The target is a DUF3221 domain-containing protein from Tenacibaculum maritimum.

Target sequence: MNKKNSFSFILLVLALLLTANSYTQEKENQVTATYIGIDEMLKTFIFFSEERRKLSFFNVEDSVEIDLENEKNANKKYLVTWVMKTVHFYDSNGDLANSENARVITGLKEVP

Starting antibody Fv, numbered sequentially along each chain: VH: QVQLQESGPGLVKPSETLSLTCTVSGFSVSDSALHWVRQAPGKGLEWLGVIGYGDLTFYNTPFTSRLTISVDTSKNQFSLKLSSVTAADTAVYYCARSKSRALEHWGQGTLVTVSS VL: EIVLTQSPDFQSVTPKEKVTITCRASQSVSRYLHWYQQKPDQSPKLLIKHRSKLESGIPSRFSGSGSGTDFTLTINSLEAEDAATYYCQQSYARLSTFGQGTKLEIK

Backbone model:
Amino acid sequence: MNKKNSFSFILLVLALLLTANSYTQEKENQVTATYIGIDEMLKTFIFFSEERRKLSFFNVEDSVEIDLENEKNANKKYLVTWVMKTVHFYDSNGDLANSENARVITGLKEVP
Amino acid sequence: QVQLQESGPGLVKPSETLSLTCTVSGFSVSDSALHWVRQAPGKGLEWLGVIGYGDLTFYNTPFTSRLTISVDTSKNQFSLKLSSVTAADTAVYYCARSKSRALEHWGQGTLVTVSS
Amino acid sequence: EIVLTQSPDFQSVTPKEKVTITCRASQSVSRYLHWYQQKPDQSPKLLIKHRSKLESGIPSRFSGSGSGTDFTLTINSLEAEDAATYYCQQSYARLSTFGQGTKLEIK
């Protein structure tokens, strides 16, 4: 491995470590719930827990394989893994305009 | 099948209120997110706002003081009112429906000209 | 407000060539970036939703790709009927926005 390639690899590894260090480990939460559908107005995914509580999730991470925009995945029960995140919105000048605390799905597993 | 059709006056005087109606079929206005989009002649698309369940509305920032979107479930219609118009409000106005975040269905559009 | 910047603004293209149009978002919009085609005097038509999902009835020469901020519409083997203006749109935020448009003309 020549010095240029080794230096580039070291910079990549350091960038990955810095990314990992800048992400505080968010508490993972799990809940078993039935997926109902999308709230088109609030941009959320609606579930009902086994205790019949409505649960709204703002986003699904791209790593999650199940596509909640596909209606065939509705009315099924899932083990939902999620974290609480702060979601930031910026104005046209690049200044922070709004922040919301939101539930973000990090895993979905269909259960019987 | 889903259809949307805009209607309303094609000419509006400056400082008056532009008023349009979108008549829909193939779905209920109460079950959908319903949008207004406009396009000034020779220009791009501009999203104006959306109305949904419980008359919940979101308006594009420049229009929050002038724009009202409302629904009439008995007629399966929704409407746009834009107050205090100027020549800059001359555009083709489209109504549209979103189902899974994209604007899947559009009306034909109606030209509104703001002129003395 | 989430700003979408398309590139190029205008392109004159030869039939059967590959065309690439880009859309850059001022912040991540996840997969909620959509592409529309508008021919003169017509309503916009949805081509691709959710970054890469081709709508029913749209020719397979159209495809979409991207990340959360950088998105690409590709037309493989351009047809004369593809002369139109193309818009990207984000619906990640409650306030939606469009890109400024890209006009394609056939040489």
């Amino acid at each position: 491995m020549n010095k240029k390639n080794s230096f580039s690899f070291i910079l990549l590894v350091l960038a990955l470590l810095l990314t990992a260090n800048s992400y505080t480990q968010e508490k993972e939460n799990q809940v078993t719930a039935t997926y109902i559908g999308i709230d088109e107005m609030l941009k959320t995914f609606i579930f009902f827990s086994e205790e019949r509580r409505k649960l709204s999730f703002f986003n699904v991470e791209d790593s999650v394989e199940i596509d909640l925009e596909n209606e065939k995945n509705a009315n099924k029960k899932y083990l939902v893994t999620w974290v609480m995140k702060t979601v930031h919105f910026y104005d046209s000048n690049g200044d922070l305009a709004n922040s919301e605390n939101a539930r973000v799905i990090t895993g979905l597993k269909e259960v019987p | 099948q889903v259809q949307l059709q805009e209607s309303g006056p094609g000419l509006v005087k400056p400082s008056e209120t532009l008023s349009l109606t979108c008549t829909v079929s193939g779905f209920s206005v109460s079950d959908s997110a319903l949008h207004w989009v406009r396009q000034a002649p020779g220009k791009g698309l501009e999203w104006l706002g959306v109305i949904g369940y419980g008359d919940l509305t979101f308006y594009n920032t420049p229009f929050t003081s002038r724009l009202t979107i409302s629904v009439d479930t008995s007629k399966n219609q929704f409407s746009l009112k834009l107050s205090s118009v100027t020549a800059a409000d001359t555009a083709v106005y489209y109504c549209a429906r979103s189902k899974s975040r994209a604007l899947e269905h559009w009306g034909q559009g109606t030209l509104v000209t703001v002129s003395s | 407000e989430i700003v979408l910047t398309q590139s190029p603004d205008f392109q004159s293209v030869t039939p059967k060539e590959k065309v690439t149009i880009t859309c850059r978002a001022s912040q991540s919009v996840s997969r909620y970036l959509h592409w529309y085609q508008q021919k003169p005097d017509q309503s916009p038509k949805l081509l691709i939703k959710h970054r890469s999902k081709l709508e029913s009835g749209i020719p397979s020469r159209f495809s979409g790709s991207g990340s959360g901020t950088d998105f690409t519409l590709t037309i493989n083997s351009l047809e004369a009927e593809d002369a139109a203006t193309y818009y990207c749109q984000q619906s990640y935020a409650r306030l939606s926005t469009f890109g400024q448009g890209t006009k394609l003309e056939i040489k």

All structures and effects described here are computed predictions, not experimental measurements.

The first candidate puts threonine in place of light-chain Ser91, which grazes target Lys43, and methionine in place of light-chain Ala93, which rests against target Phe89. Predicted binding is essentially unchanged, so the starting design remains the baseline. The longer methionine also reaches target Val87, but gains may be offset by losses elsewhere, including the salt bridge from light-chain Arg31 to target Asp62.

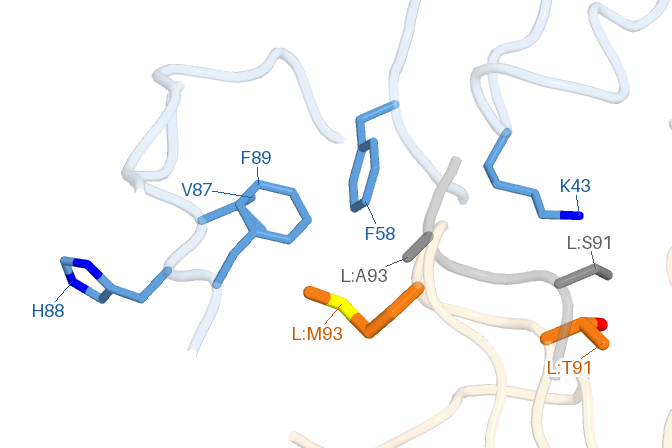
Light-chain Thr91 and Met93 near target Lys43, Val87 and Phe89, with old side chains in gray, new ones in orange and target residues in blue. Dashes in these pictures mark polar contacts in a single prediction; some don't hold up in repeat predictions, and the text doesn't count them.

Tyrosine is tried in place of heavy-chain Ala33, a CDR-H1 residue lying against target Glu40. The substitution is expected to hurt and is dropped. Although the tyrosine hydrogen-bonds to the Glu40 backbone, heavy-chain Tyr53 loses its hold on target Asp39 and Met41. The large ring probably displaces a useful neighbor.

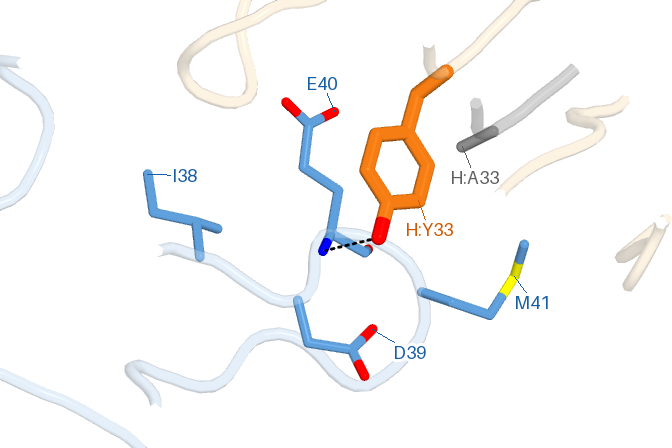
Tyrosine in place of heavy-chain Ala33, beside target Asp39, Glu40 and Met41.

The next candidate has glutamate in place of heavy-chain Phe58, which covers target Met41 and Leu42, and glycine in place of heavy-chain Ser98, which hydrogen-bonds to target Glu40. The predicted loss is large, and the baseline stands. No reliable complex emerges, but putting a charge against nonpolar side chains and deleting a hydrogen bond could both contribute.

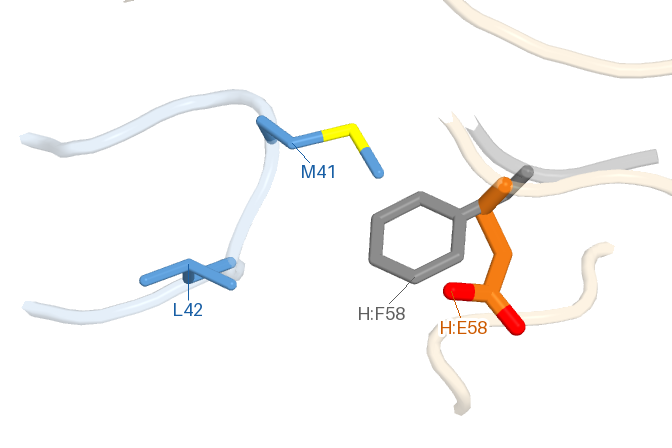
Glutamate in place of heavy-chain Phe58, with target Met41 and Leu42.

In CDR-H3, methionine goes in place of heavy-chain Arg101 and valine in place of heavy-chain Ala102. The arginine lies along target Lys43, hydrogen-bonds to that residue's backbone and uses its own backbone to bond to target Glu40, which the alanine only brushes. The pair is predicted to weaken binding greatly and is set aside. Without a dependable bound structure, this candidate cannot show which change is responsible.

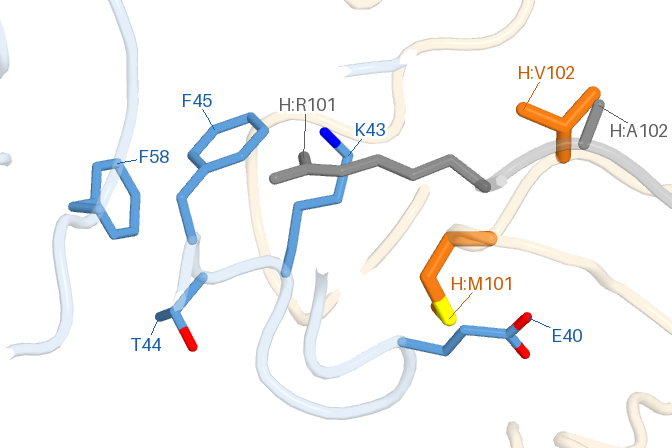
Heavy-chain Met101 and Val102 in place of arginine and alanine, near target Glu40, Lys43 and Phe45.

Another candidate places tyrosine in place of both heavy-chain Leu56, which contacts target Met41, and light-chain Arg94, which forms a salt bridge with target Glu100. This is expected to hurt badly, and neither is kept. The antibody's placement becomes uncertain. Losing the charge pair is a plausible cause, as is extra bulk beside Met41.

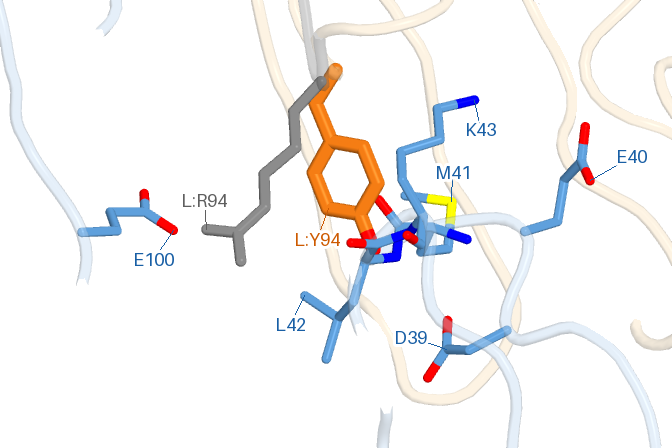
Tyrosine in place of light-chain Arg94, overlaid on the baseline pose near target Leu42 and Glu100.

Methionine in place of heavy-chain Arg101, the residue against target Lys43, is now paired with serine in place of light-chain Ala93, the residue against target Phe89. The result is a predicted gain, and both substitutions enter the baseline. Met101 keeps the backbone bond to target Glu40 and settles against target Ile38, Lys43 and Phe45, while Ser93 makes only glancing contact. A flexible, uncharged side chain probably suits this patch better than a positive one beside a lysine, though the two changes are not separated. The result also casts suspicion on heavy-chain Val102 in the earlier pairing.

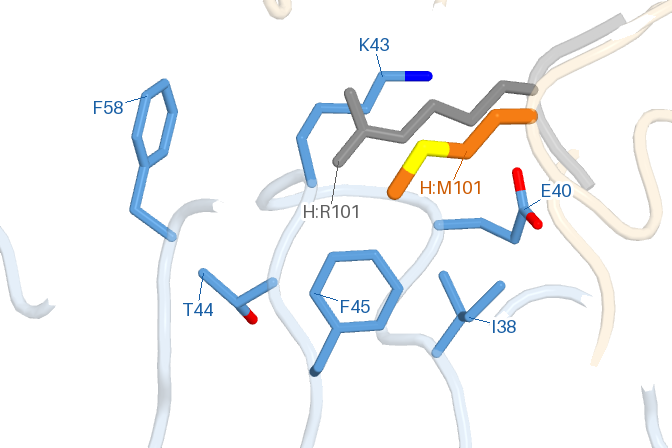
Methionine in place of heavy-chain Arg101, among target Ile38, Glu40, Lys43 and Phe45.

Aspartate in place of heavy-chain Ser98, the partner of target Glu40, comes with asparagine in place of light-chain Tyr92, whose ring meets target Phe58 and Phe89. Binding is predicted to weaken sharply, so both are discarded. No trustworthy pose is available, but repulsion between carboxylates and loss of aromatic packing are reasonable suspects.

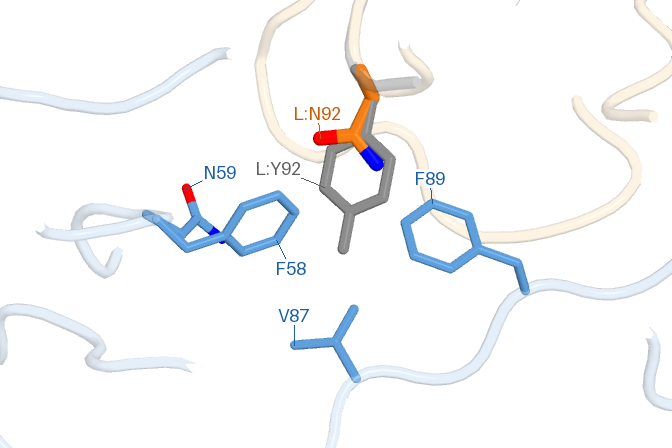
Asparagine in place of light-chain Tyr92, overlaid on the baseline pose beside target Phe58, Val87 and Phe89.

In CDR-L2, lysine is tried in place of light-chain His50, which leans on target Glu69. A large predicted loss rules it out, and the modelled complex is too uncertain to explain why. The charges look complementary, so the compact ring may offer a fit that lysine cannot reproduce.

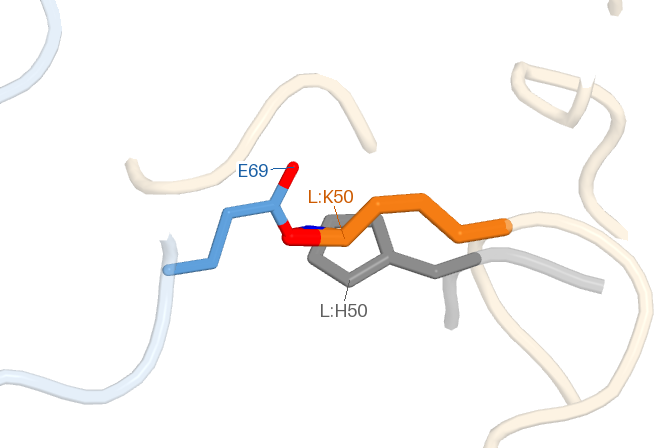
Lysine in place of light-chain His50, with target Glu69.

Glycine in place of heavy-chain Ser98, which hydrogen-bonds to target Glu40, is next tested alone. It is expected to hurt severely, and serine stays. Although no convincing complex forms, the damage here traces to one position. Glycine removes the hydroxyl and may also loosen the CDR-H3 loop.

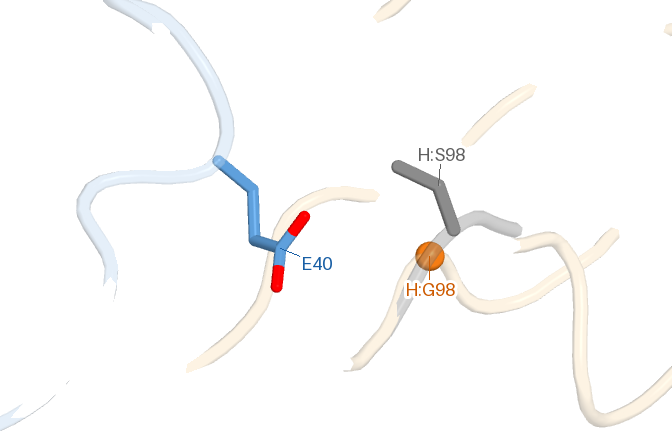
Glycine in place of heavy-chain Ser98, with target Glu40.

The following candidate has asparagine in place of heavy-chain Phe58, which covers target Met41 and Leu42, and valine in place of heavy-chain Lys99, which pairs with target Glu71. Predicted binding holds about level, and the baseline is retained. The salt bridge disappears, as do the contacts of heavy-chain Tyr53 with target Asp39 and Met41. New hydrogen bonds may compensate: Asn58 reaches the target backbone at Met41, and heavy-chain Ser100 reaches it at Glu69.

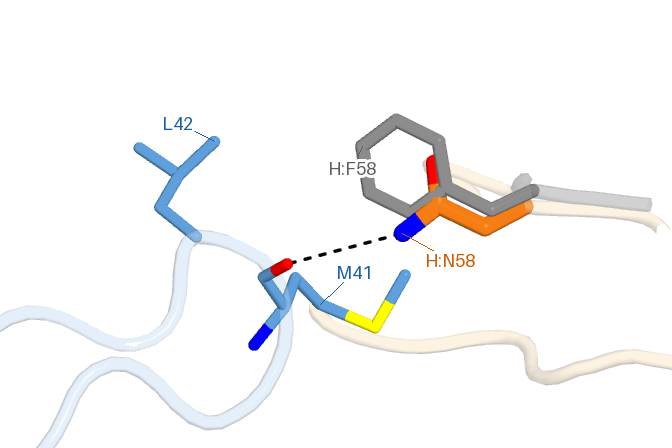
Asparagine in place of heavy-chain Phe58, beside target Met41 and Leu42.

Histidine in place of heavy-chain Lys99 and tryptophan in place of light-chain Arg94 alter the salt-bridge partners of target Glu71 and Glu100, respectively. Together they bring a steep predicted loss, with no settled pose, and are not adopted. Lys99 has already been replaced without net cost, whereas both candidates lacking Arg94 fare poorly, which tentatively points to the arginine.

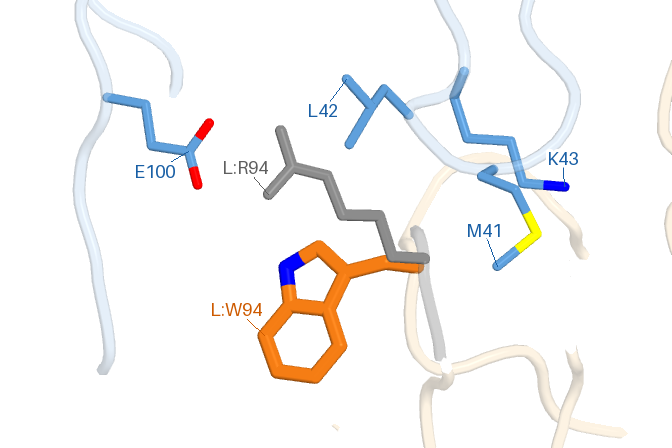
Tryptophan in place of light-chain Arg94, overlaid on the baseline pose near target Leu42 and Glu100.

Valine goes in place of heavy-chain Thr57, a CDR-H2 residue that scarcely meets target Met41. It is expected neither to help nor to hurt, and threonine is kept. The similarly shaped valine stays just as peripheral, which may explain the indifference, although heavy-chain Tyr53 loses some packing.

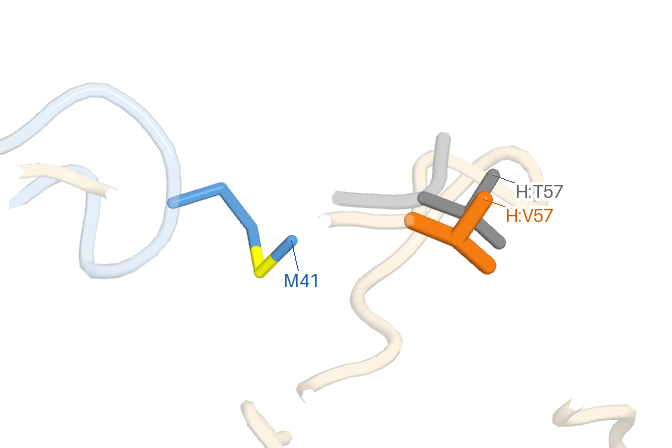
Valine in place of heavy-chain Thr57, near target Met41.

Glycine in place of heavy-chain Ser100, whose backbone bonds to target Glu40, is combined with histidine in place of light-chain Tyr92, which contacts target Phe58 and Phe89. The combination is predicted to weaken binding greatly and is left behind. Its contacts cannot be assigned with confidence. A more mobile loop could be responsible, or a smaller, more polar ring against the phenylalanines.

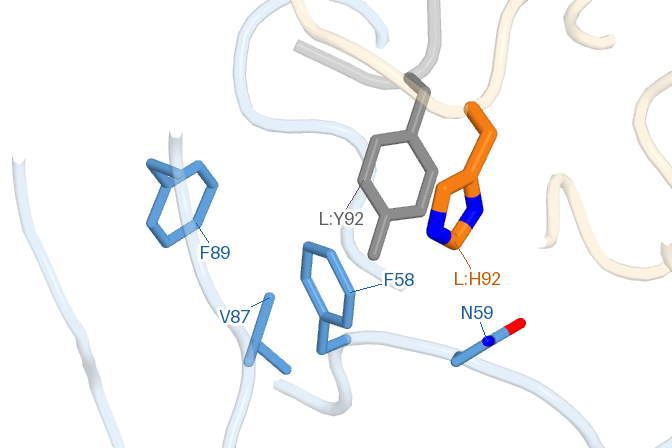
Histidine in place of light-chain Tyr92, with target Phe58, Val87 and Phe89.

Leucine in place of heavy-chain Glu104 and aspartate in place of light-chain Ser96 change two residues with no consistent target contact. The pair is expected to help and joins the baseline. Asp96 forms a salt bridge with target Lys43, and the backbones of light-chain Ser91 and Ser93 also bond to that lysine, while light-chain Tyr32 loses its hydrogen bond to target Glu69. Surrounding the lysine with polar partners is the likeliest benefit. Leu104 still makes no lasting contact, but an indirect contribution cannot be excluded.

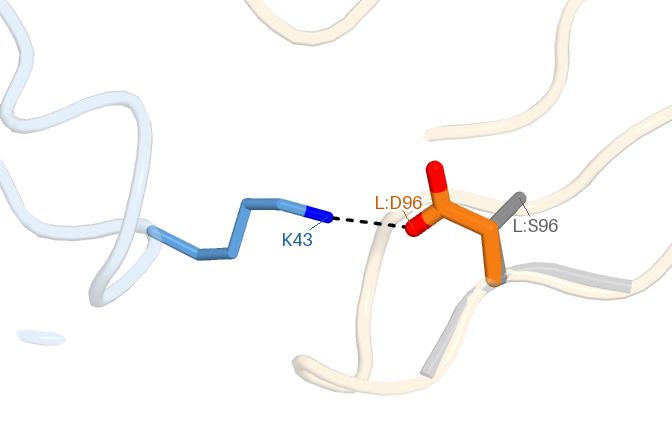
Aspartate in place of light-chain Ser96, with target Lys43.

Next come phenylalanine in place of heavy-chain Leu56, which touches target Met41, and arginine in place of heavy-chain Ser100, which now bonds to target Glu40 and the backbone of target Glu69. The outcome is a predicted loss, and neither is carried forward. Phe56 still meets Met41, and Arg100 keeps both bonds while adding contact with target Ile38 and a salt bridge to target Glu71. However, heavy-chain Ser98 lets go of Glu40 and light-chain Arg31 of the target Val60 backbone, which may cost more than the additions return.

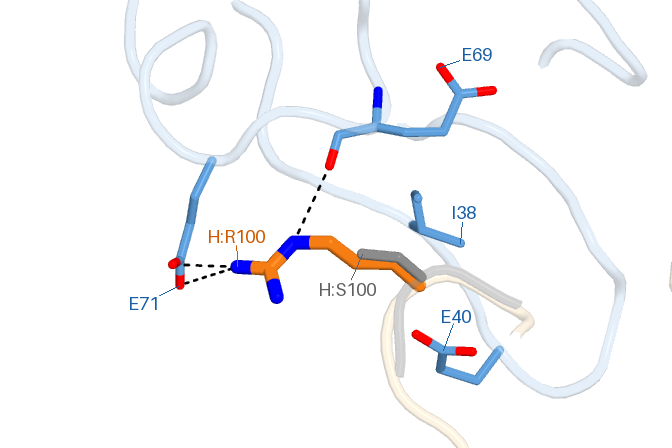
Arginine in place of heavy-chain Ser100, among target Ile38, Glu40, Glu69 and Glu71.

In CDR-L1, phenylalanine goes in place of light-chain Tyr32, which in this baseline lies against target Phe45 and Asn59 and hydrogen-bonds to the latter. The substitution is predicted to strengthen binding and is adopted. The ring keeps its packing, while neighboring light-chain Arg31 exchanges a bond to the target Glu61 backbone for a salt bridge with target Glu69. Removing the hydroxyl may make the ring easier to bury and let the arginine settle differently.

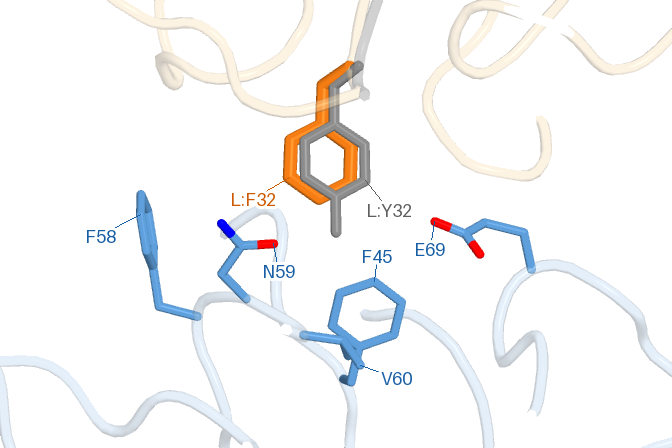
Phenylalanine in place of light-chain Tyr32, near target Phe45, Asn59 and Glu69.

Threonine is tried in place of heavy-chain Ser98, the hydrogen-bond partner of target Glu40. No appreciable change in binding is predicted, so serine remains. Threonine preserves the bond, supporting the inference that this position needs a small hydroxyl-bearing side chain, which neither glycine nor aspartate supplies.

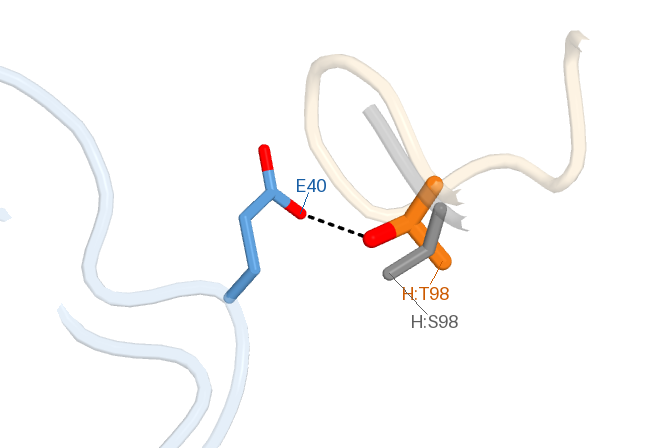
Threonine in place of heavy-chain Ser98, with target Glu40.

The best design overall carries heavy-chain Met101 and Leu104 with light-chain Phe32, Ser93 and Asp96. It shows a large predicted gain over the start, and its interface is modelled with confidence.

Final sequence: VH: QVQLQESGPGLVKPSETLSLTCTVSGFSVSDSALHWVRQAPGKGLEWLGVIGYGDLTFYNTPFTSRLTISVDTSKNQFSLKLSSVTAADTAVYYCARSKSMALLHWGQGTLVTVSS VL: EIVLTQSPDFQSVTPKEKVTITCRASQSVSRFLHWYQQKPDQSPKLLIKHRSKLESGIPSRFSGSGSGTDFTLTINSLEAEDAATYYCQQSYSRLDTFGQGTKLEIK

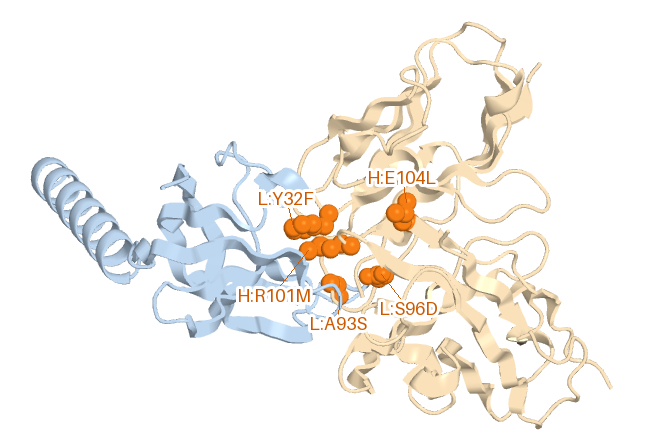
The whole final complex, with the target in pale blue, the antibody in pale orange and side chains that differ from the start as orange spheres.

The predictions favor a binder that closely matches the target stretch from Ile38 to Phe45. Target Glu40 is best served by serine or threonine at heavy-chain position 98, together with backbone bonds from heavy-chain positions 100 and 101. Methionine at heavy-chain 101 suits the nonpolar surface of target Ile38, Lys43 and Phe45, and aspartate at light-chain 96 complements the lysine's charge, although each arrives with a second substitution.

Around this center, the favored design has a plain phenyl ring at light-chain 32, keeps light-chain His50 against target Glu69, and leaves heavy-chain 33 small. Paired substitutions also suggest retaining light-chain Tyr92 against target Phe58 and Phe89, and light-chain Arg94 opposite target Glu100. Heavy-chain positions 57 and 99 appear more tolerant. The predictions discourage glycine or an acid at heavy-chain 98, lysine at light-chain 50, and bulky side chains that add contacts at the expense of existing bonds to target Asp39 and Glu40.